Student: The target is a methylase involved in ubiquinone/menaquinone biosynthesis, from Flavobacteriia.

Target sequence: MNHSETFDLLGNVDIYVIDQILKGRYEHGQSILDAGCGTGRNLKWFYQNDFNIYGIDVDAQRIAVAKEIYPKASENFIVGELDNLPYEDHSFDHLLCCAVLHFAQSETHFNKMIAELFRVLKPSGTLLIRVASDIGLNDKKPFVQDGSSKEIAGFYITRSIISKISEEYPLALIEPVKTTNVQDIRVMTTLVFQKTL

Starting nanobody, numbered sequentially along its chain: QVQLQESGGGLVQPGGSLRLSCAASGFIFSHHEMSWVRQAPGEGREWVSSILNDGKYAFYAKSVKGRFTIARDNVKNTLYLLMDSLKSDDTAVYYCAKGDLYDPGLLDSWGQGTQVTVSS

The two are predicted to dock like this:
Amino acid sequence: MNHSETFDLLGNVDIYVIDQILKGRYEHGQSILDAGCGTGRNLKWFYQNDFNIYGIDVDAQRIAVAKEIYPKASENFIVGELDNLPYEDHSFDHLLCCAVLHFAQSETHFNKMIAELFRVLKPSGTLLIRVASDIGLNDKKPFVQDGSSKEIAGFYITRSIISKISEEYPLALIEPVKTTNVQDIRVMTTLVFQKTL
Amino acid sequence: QVQLQESGGGLVQPGGSLRLSCAASGFIFSHHEMSWVRQAPGEGREWVSSILNDGKYAFYAKSVKGRFTIARDNVKNTLYLLMDSLKSDDTAVYYCAKGDLYDPGLLDSWGQGTQVTVSS
Repeated sequence: MNHSETFDLLGNVDIYVIDQILKGRYEHGQSILDAGCGTGRNLKWFYQNDFNIYGIDVDAQRIAVAKEIYPKASENFIVGELDNLPYEDHSFDHLLCCAVLHFAQSETHFNKMIAELFRVLKPSGTLLIRVASDIGLNDKKPFVQDGSSKEIAGFYITRSIISKISEEYPLALIEPVKTTNVQDIRVMTTLVFQKTL
Repeated sequence: QVQLQESGGGLVQPGGSLRLSCAASGFIFSHHEMSWVRQAPGEGREWVSSILNDGKYAFYAKSVKGRFTIARDNVKNTLYLLMDSLKSDDTAVYYCAKGDLYDPGLLDSWGQGTQVTVSS
């Protein structure tokens, strides 16, 4: 299998979504929400492997594309905001929230989004977060404001914020916190939580 | 080495049209989301349009939707921006930019830009 055939199988999926798949986090037939899904780039493998996939994003153009890419799950893609998820408590076995939470307007807004993600996650379910952070930076911001990033994020997490999540919610980190630093122009932290209650 | 080279800019009257091109090399073009970003004098960079790796889906800033068309040719490794109904507000340097595979919010490579001037 060459690299083009491998790309056809995987697509533009986040490498940490692949990491969680290989660790056996996700079981056949489970429900998964991609919170801030864009065009659903992280949902391809789940769609092909008998998962009940769901997506929510504020960008109506990208949601329209996700509905076309995933026609069997078309009605499960909606336009909406993460601080008021239109789902019942305990709706999903797993959540993905990749490259989204750094668009929070404040720590208060971030906390509202975390509260909603926690609310809709089933007990024992996992939450994968990838978000901009200051971890490993020497007083620099996790993204550069000179246009090197497509979008300018107004928020980033800190070690203190990560600790507060585990203090305020029955969400346990089940893996070490990992941070990828791209030459100080884009710094992304990966968090894997499990809901304990 | 990633290389992106824009061309096709110039001076045009309001209501006129231009076609920008961007020649790409040094990476697998057909695997990456590609973008056009513009910068007016004395202003920050403004995202204009993006196109998914296979060319089937495109997205536009509100300010250009219905007037601009992004396209790509994955055989020639070339990105295009077809600009119609140009306005003085479209005057800017236009950049071709490459999206990162696993973090598409990161534009990790840029061209030198091509100047578009819409005379009023």

All structures and binding effects discussed here are predicted, not measured.

Is the first round, H31W with F59Y in the binder, bad news for binding?

Tutor: Yes, very bad news: predicted binding is far weaker. In the starting binder, H31 in CDR1 rests against target F7, while framework residue F59 nestles among target T39, Q61, R62 and V65. Both mutations add bulk, but the variant cannot be placed reliably on the target, so the cause is unclear. The start remains the running best.

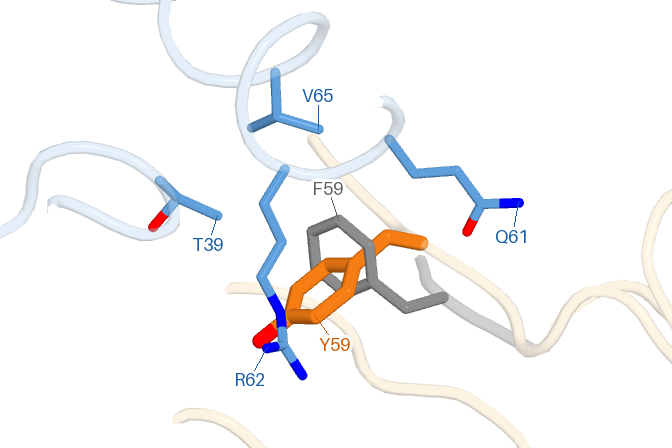
F59Y beside target T39, Q61, R62 and V65, with the old side chain gray, the new one orange and target residues blue. Here and below, any dashes link polar atoms that lie close in one sampled model; a bond that most other predictions lack is treated as absent in the text.

Student: Say whether E33D with F59D hurts or helps binding.

Tutor: The pair is predicted to hurt badly. Binder E33 in CDR1 forms salt bridges with target R62 and K150, which a shorter aspartate might struggle to reach, and F59D removes an aromatic ring. Again no trustworthy binding arrangement emerges, so neither mutation can be singled out.

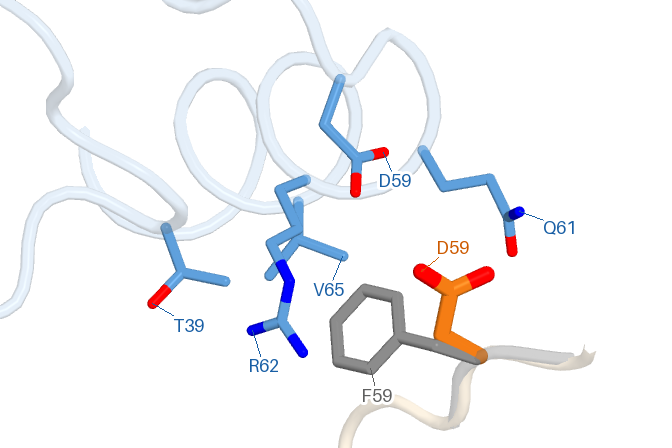
F59D laid onto the earlier design's pose, with target T39, D59, Q61, R62 and V65.

Student: Could F59E alone weaken the interaction?

Tutor: Yes, it is expected to weaken it. The glutamate forms salt bridges with target R62 and K150, but the ring's packing disappears, binder E33 loses its bridge to R62, and binder Y57 trades target V65 for D59 and R62. Matching the nearby charges apparently does not make up for the ring.

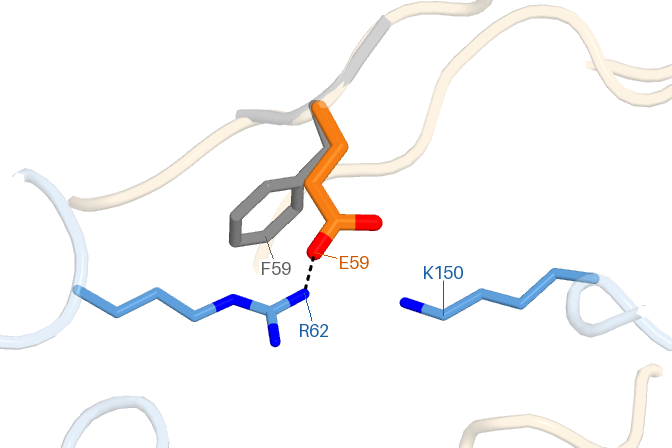
F59E with target R62 and K150, the old binder laid onto the new pose.

Student: Could Y57R give the binder a tighter hold?

Tutor: No, the modelled hold is looser. Binder Y57 in CDR2 lies against V65 and E68 on a target helix. Arginine keeps the V65 contact and forms a salt bridge with E68, which looks favorable, so the contacts do not explain the loss. Immobilizing a flexible, well-hydrated side chain may cost more than the bridge returns.

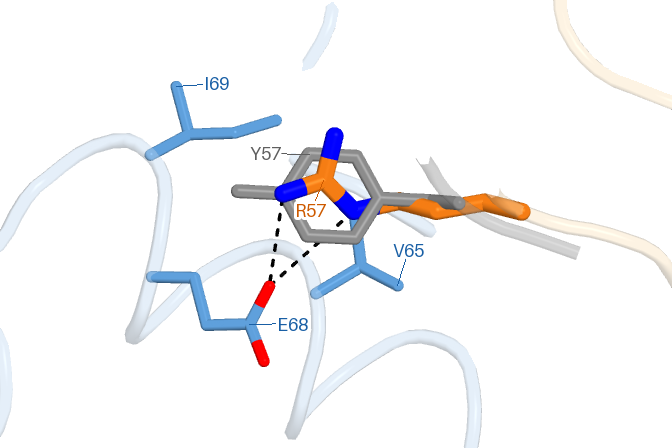
Y57R beside target V65, E68 and I69.

Student: Is Y57H with D103E bad news for binding?

Tutor: No, good news: predicted binding improves, and both mutations enter the running best. Binder H57 still touches target V65 and now hydrogen-bonds to E68. In CDR3, E103 keeps the aspartate's salt bridge to target R186, adds one to R130 and reaches M188, though it approaches the like-charged D14. The backbones of binder H31 and L101 also gain hydrogen bonds to target N12. A compact polar ring and a longer acid are both plausible contributors, but their effects cannot be separated.

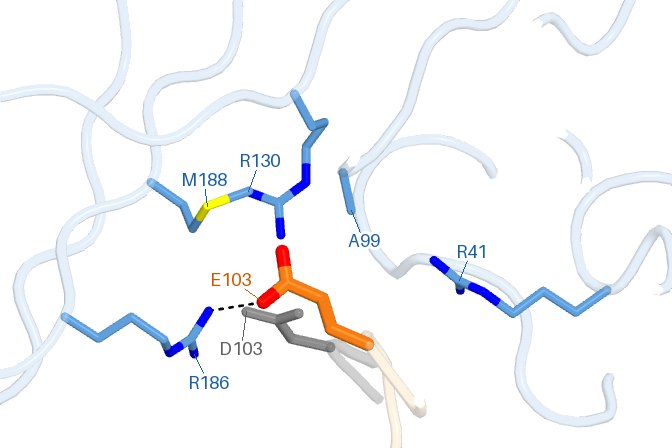
D103E among target R41, A99, R130, R186 and M188.

Student: Does H57F with F59Y hurt or help?

Tutor: It hurts predicted binding severely. Binder F57 lies against target V65 and E68 but cannot supply histidine's hydrogen bond to E68. Binder Y59 touches the same residues as F59. The lost bond or a poorly accommodated hydroxyl could matter, though the contacts hardly account for so large a drop.

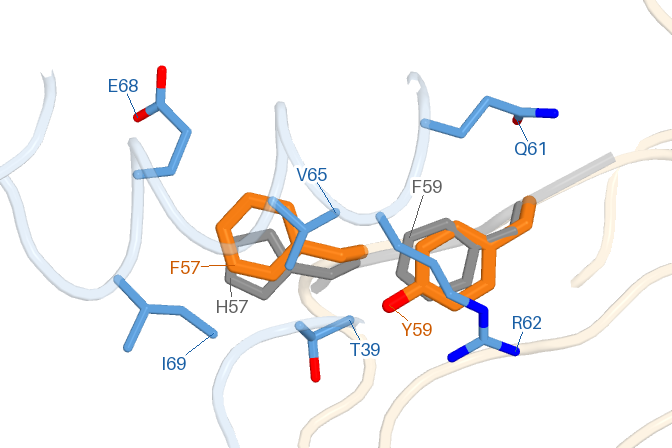
F59Y and H57F with target T39, Q61, R62, V65, E68 and I69.

Student: Could H31S with F59Y weaken the interaction?

Tutor: Yes, the computed interaction is far weaker. Binder S31 still meets target F7, but the backbone bonds from binder positions 31 and 101 to target N12 are gone. Binder Y59 hydrogen-bonds to target R62 while losing T39 and V65. Every pair containing F59Y has fared badly, which casts suspicion on the hydroxyl without isolating it.

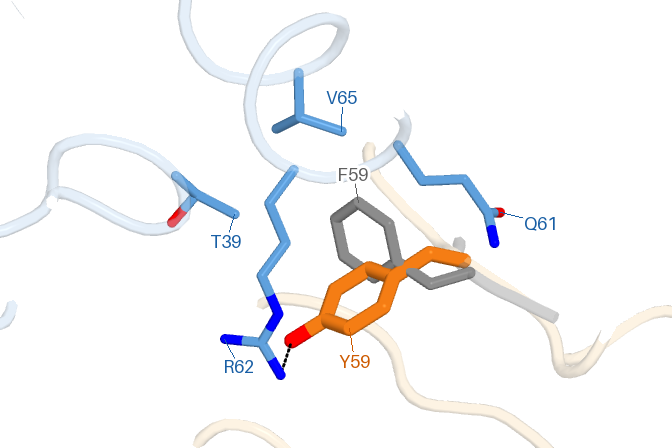
F59Y with target T39, Q61, R62 and V65.

Student: Could L101T tighten the hold?

Tutor: No, a looser hold is predicted. Binder L101 in CDR3 leans on target F7 and hydrogen-bonds through its backbone to target N12. Threonine loses both interactions and only grazes N12. Its short side chain, branched close to the backbone, probably cannot reach the aromatic ring.

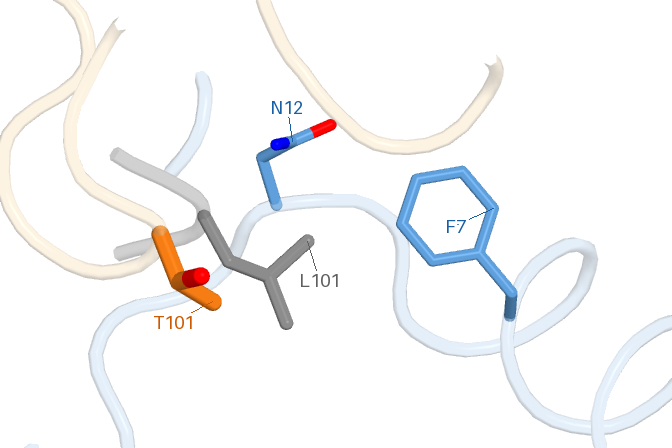
L101T near target F7 and N12.

Student: Is L106Y bad news for the binder?

Tutor: No, it is good news for predicted binding, and Y106 joins H57 and E103 in the running best. Leucine at this CDR3 position contacts target R186, while tyrosine spans both R186 and Q145. A broad ring with a polar tip plausibly suits those long polar side chains. Meanwhile binder E103 loses both its bridge to target R130 and its unfavorable proximity to target D14.

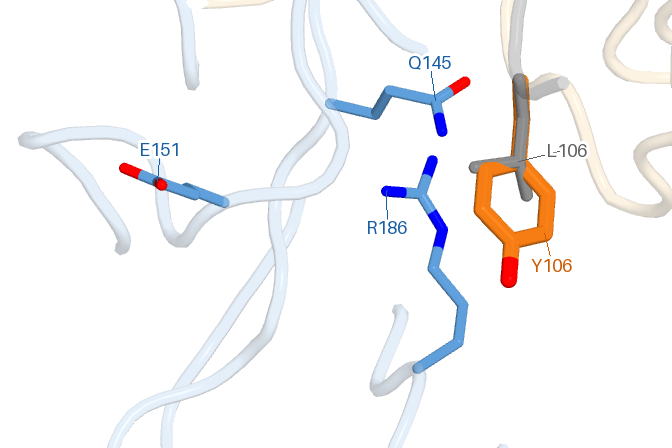
L106Y beside target Q145, E151 and R186.

Student: Say whether G105H hurts or helps.

Tutor: Neither: predicted binding is about the same. Binder G105 in CDR3 just brushes target Q145, whereas histidine settles against target R62. There seems to be room for a side chain, but the added contact brings no clear benefit, so glycine stays.

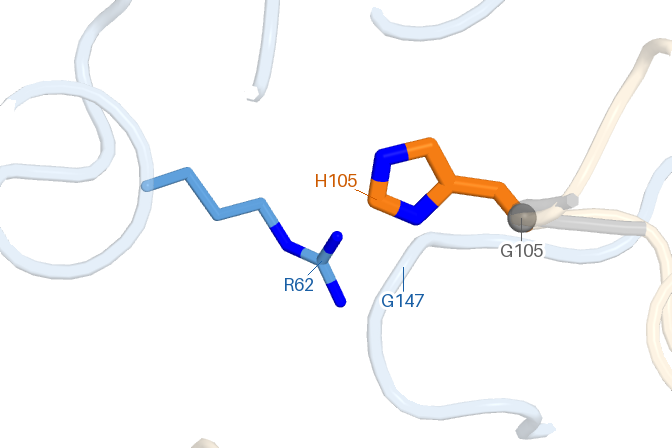
G105H with target R62 and G147.

Student: Could L101H weaken the interaction?

Tutor: Unlikely; it is expected to stay similar. Histidine preserves leucine's contact with target F7 and the backbone bond to target N12, both of which threonine loses. This suggests that reach matters more here than being strictly hydrophobic. The running best keeps leucine.

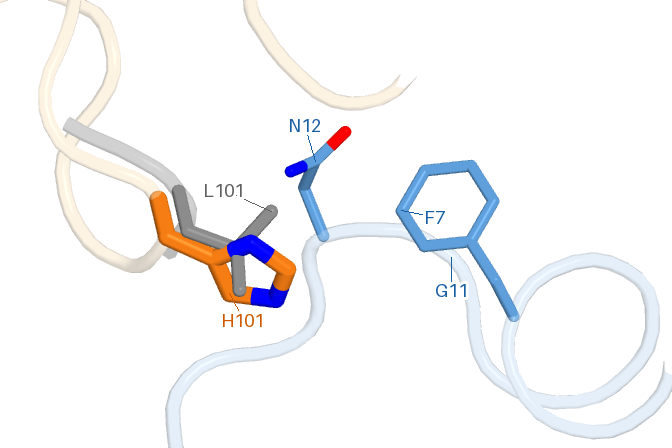
L101H near target F7, G11 and N12.

Student: Could L101M give a tighter hold?

Tutor: No, the modelled hold stays similar, and the mutation is not carried forward. Methionine also lies against target F7 with the backbone bond to target N12 intact. It appears to do the same job as leucine.

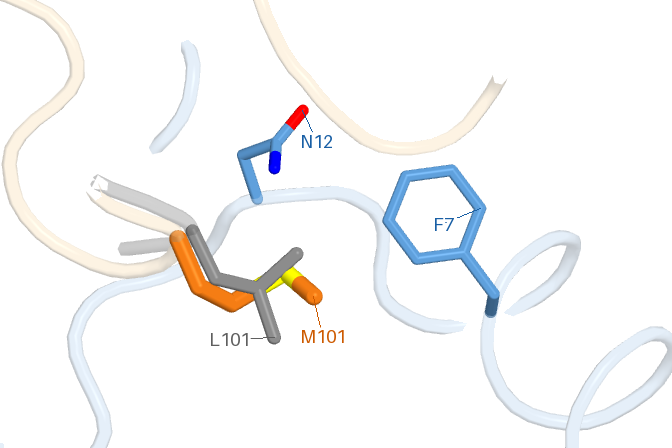
L101M beside target F7 and N12.

Student: Is E33D with L107F bad news for binding?

Tutor: Yes, predicted binding weakens. Binder D33 loses the salt bridge to target R62 and scarcely reaches target N12. In CDR3, position 107 gives up its backbone hydrogen bond to target Q145, and the new ring meets target R186. The whole binder shifts: its D100 now pairs with target R62, but its backbone bonds to target N12 and Q61 break. Either mutation could drive that rearrangement.

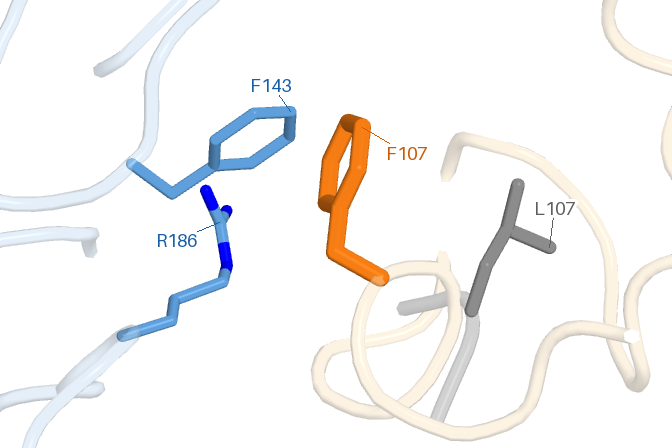
L107F with target F143 and R186, the old binder laid onto the new pose.

Student: Does F59D on its own hurt or help?

Tutor: It is predicted to hurt greatly. The aspartate forms a salt bridge with target K150 and still touches Q61, but loses the ring's contacts with T39, R62 and V65. It also sits near the target's own D59, a like charge, and binder Y60 loses its backbone bond to target Q61. Lost packing and repulsion probably outweigh the new bridge.

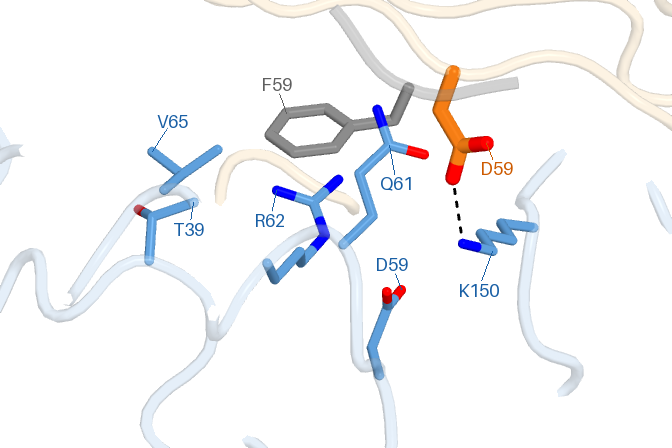
Binder F59D among target T39, D59, Q61, R62, V65 and K150.

Student: Could L107E weaken the interaction?

Tutor: Yes, a large loss is predicted. The backbone bond to target Q145 disappears, and glutamate merely skims target Q145, G147 and S149. Binder L101 also loses its bond to target N12, although binder E103 regains target R130. Leucine may help hold CDR3 in a shape that presents its backbone to the target, a role a charged side chain could fill poorly.

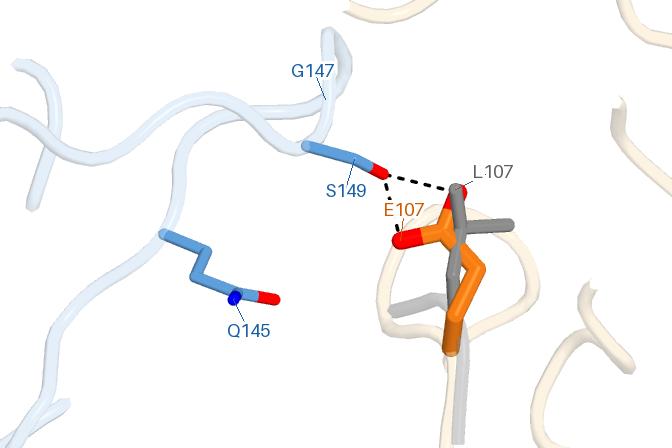
L107E near target Q145, G147 and S149.

Student: Could Y102F with Y106M tighten the hold?

Tutor: No, the computed hold is looser. In CDR3, F102 retains tyrosine's contact with target I15 and its backbone bond to target R41. Binder M106 keeps target R186 but loses Q145, while binder E103 picks up target R130. The missing Q145 contact is a reasonable suspect, given the L106Y round, but removing the hydroxyl at position 102 may also matter.

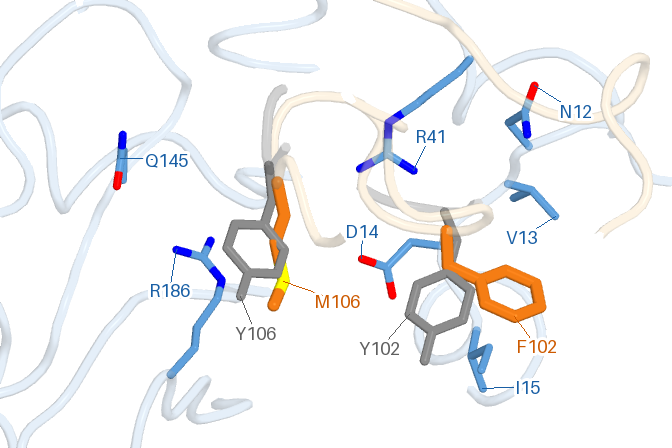
Y102F and Y106M with target N12, V13, D14, I15, R41, Q145 and R186.

Student: Which design is best overall?

Tutor: The one carrying Y57H, D103E and L106Y. Its predicted binding is far better than the start's, and its interface is modelled with confidence.

Its sequence: QVQLQESGGGLVQPGGSLRLSCAASGFIFSHHEMSWVRQAPGEGREWVSSILNDGKHAFYAKSVKGRFTIARDNVKNTLYLLMDSLKSDDTAVYYCAKGDLYEPGYLDSWGQGTQVTVSS

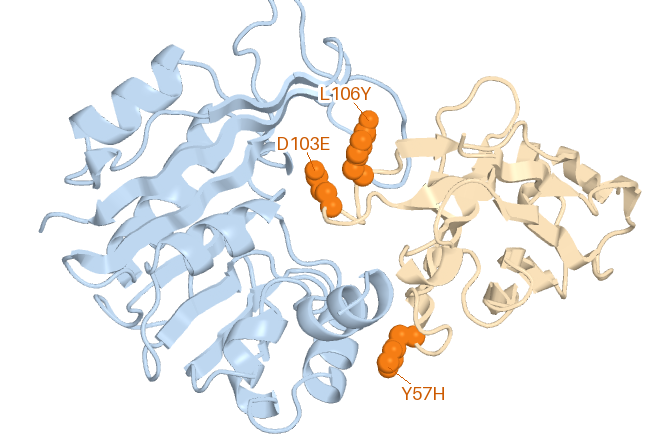
The whole final complex, with the target pale blue, the binder pale orange and side chains that differ from the start as orange spheres.

Student: What does this target want from a binder?

Tutor: On the helical side, the predictions favor phenylalanine at binder position 59, against target T39, Q61, R62 and V65. The best design flanks it with H57, hydrogen-bonded to target E68, and E33, paired with target R62, though neither is isolated by a single mutation.

In CDR3, they favor tyrosine at 106 across target Q145 and R186, and leucine at 107 with its backbone bonded to Q145. Binder E103, favored together with H57, pairs with target R186, while binder Y102 and P104 cover target I15 and R41. Position 101 appears to need enough reach to meet target F7, which leucine, histidine and methionine all provide, and 105 accepts glycine or histidine.

The predictions disfavor acids at binder position 59, glutamate at 107, arginine at 57, threonine at 101 and, less certainly, tyrosine at 59 and aspartate at 33. Above all, they favor preserving close packing and the backbone hydrogen bonds to target N12, Q61 and Q145 over trading them for an extra salt bridge.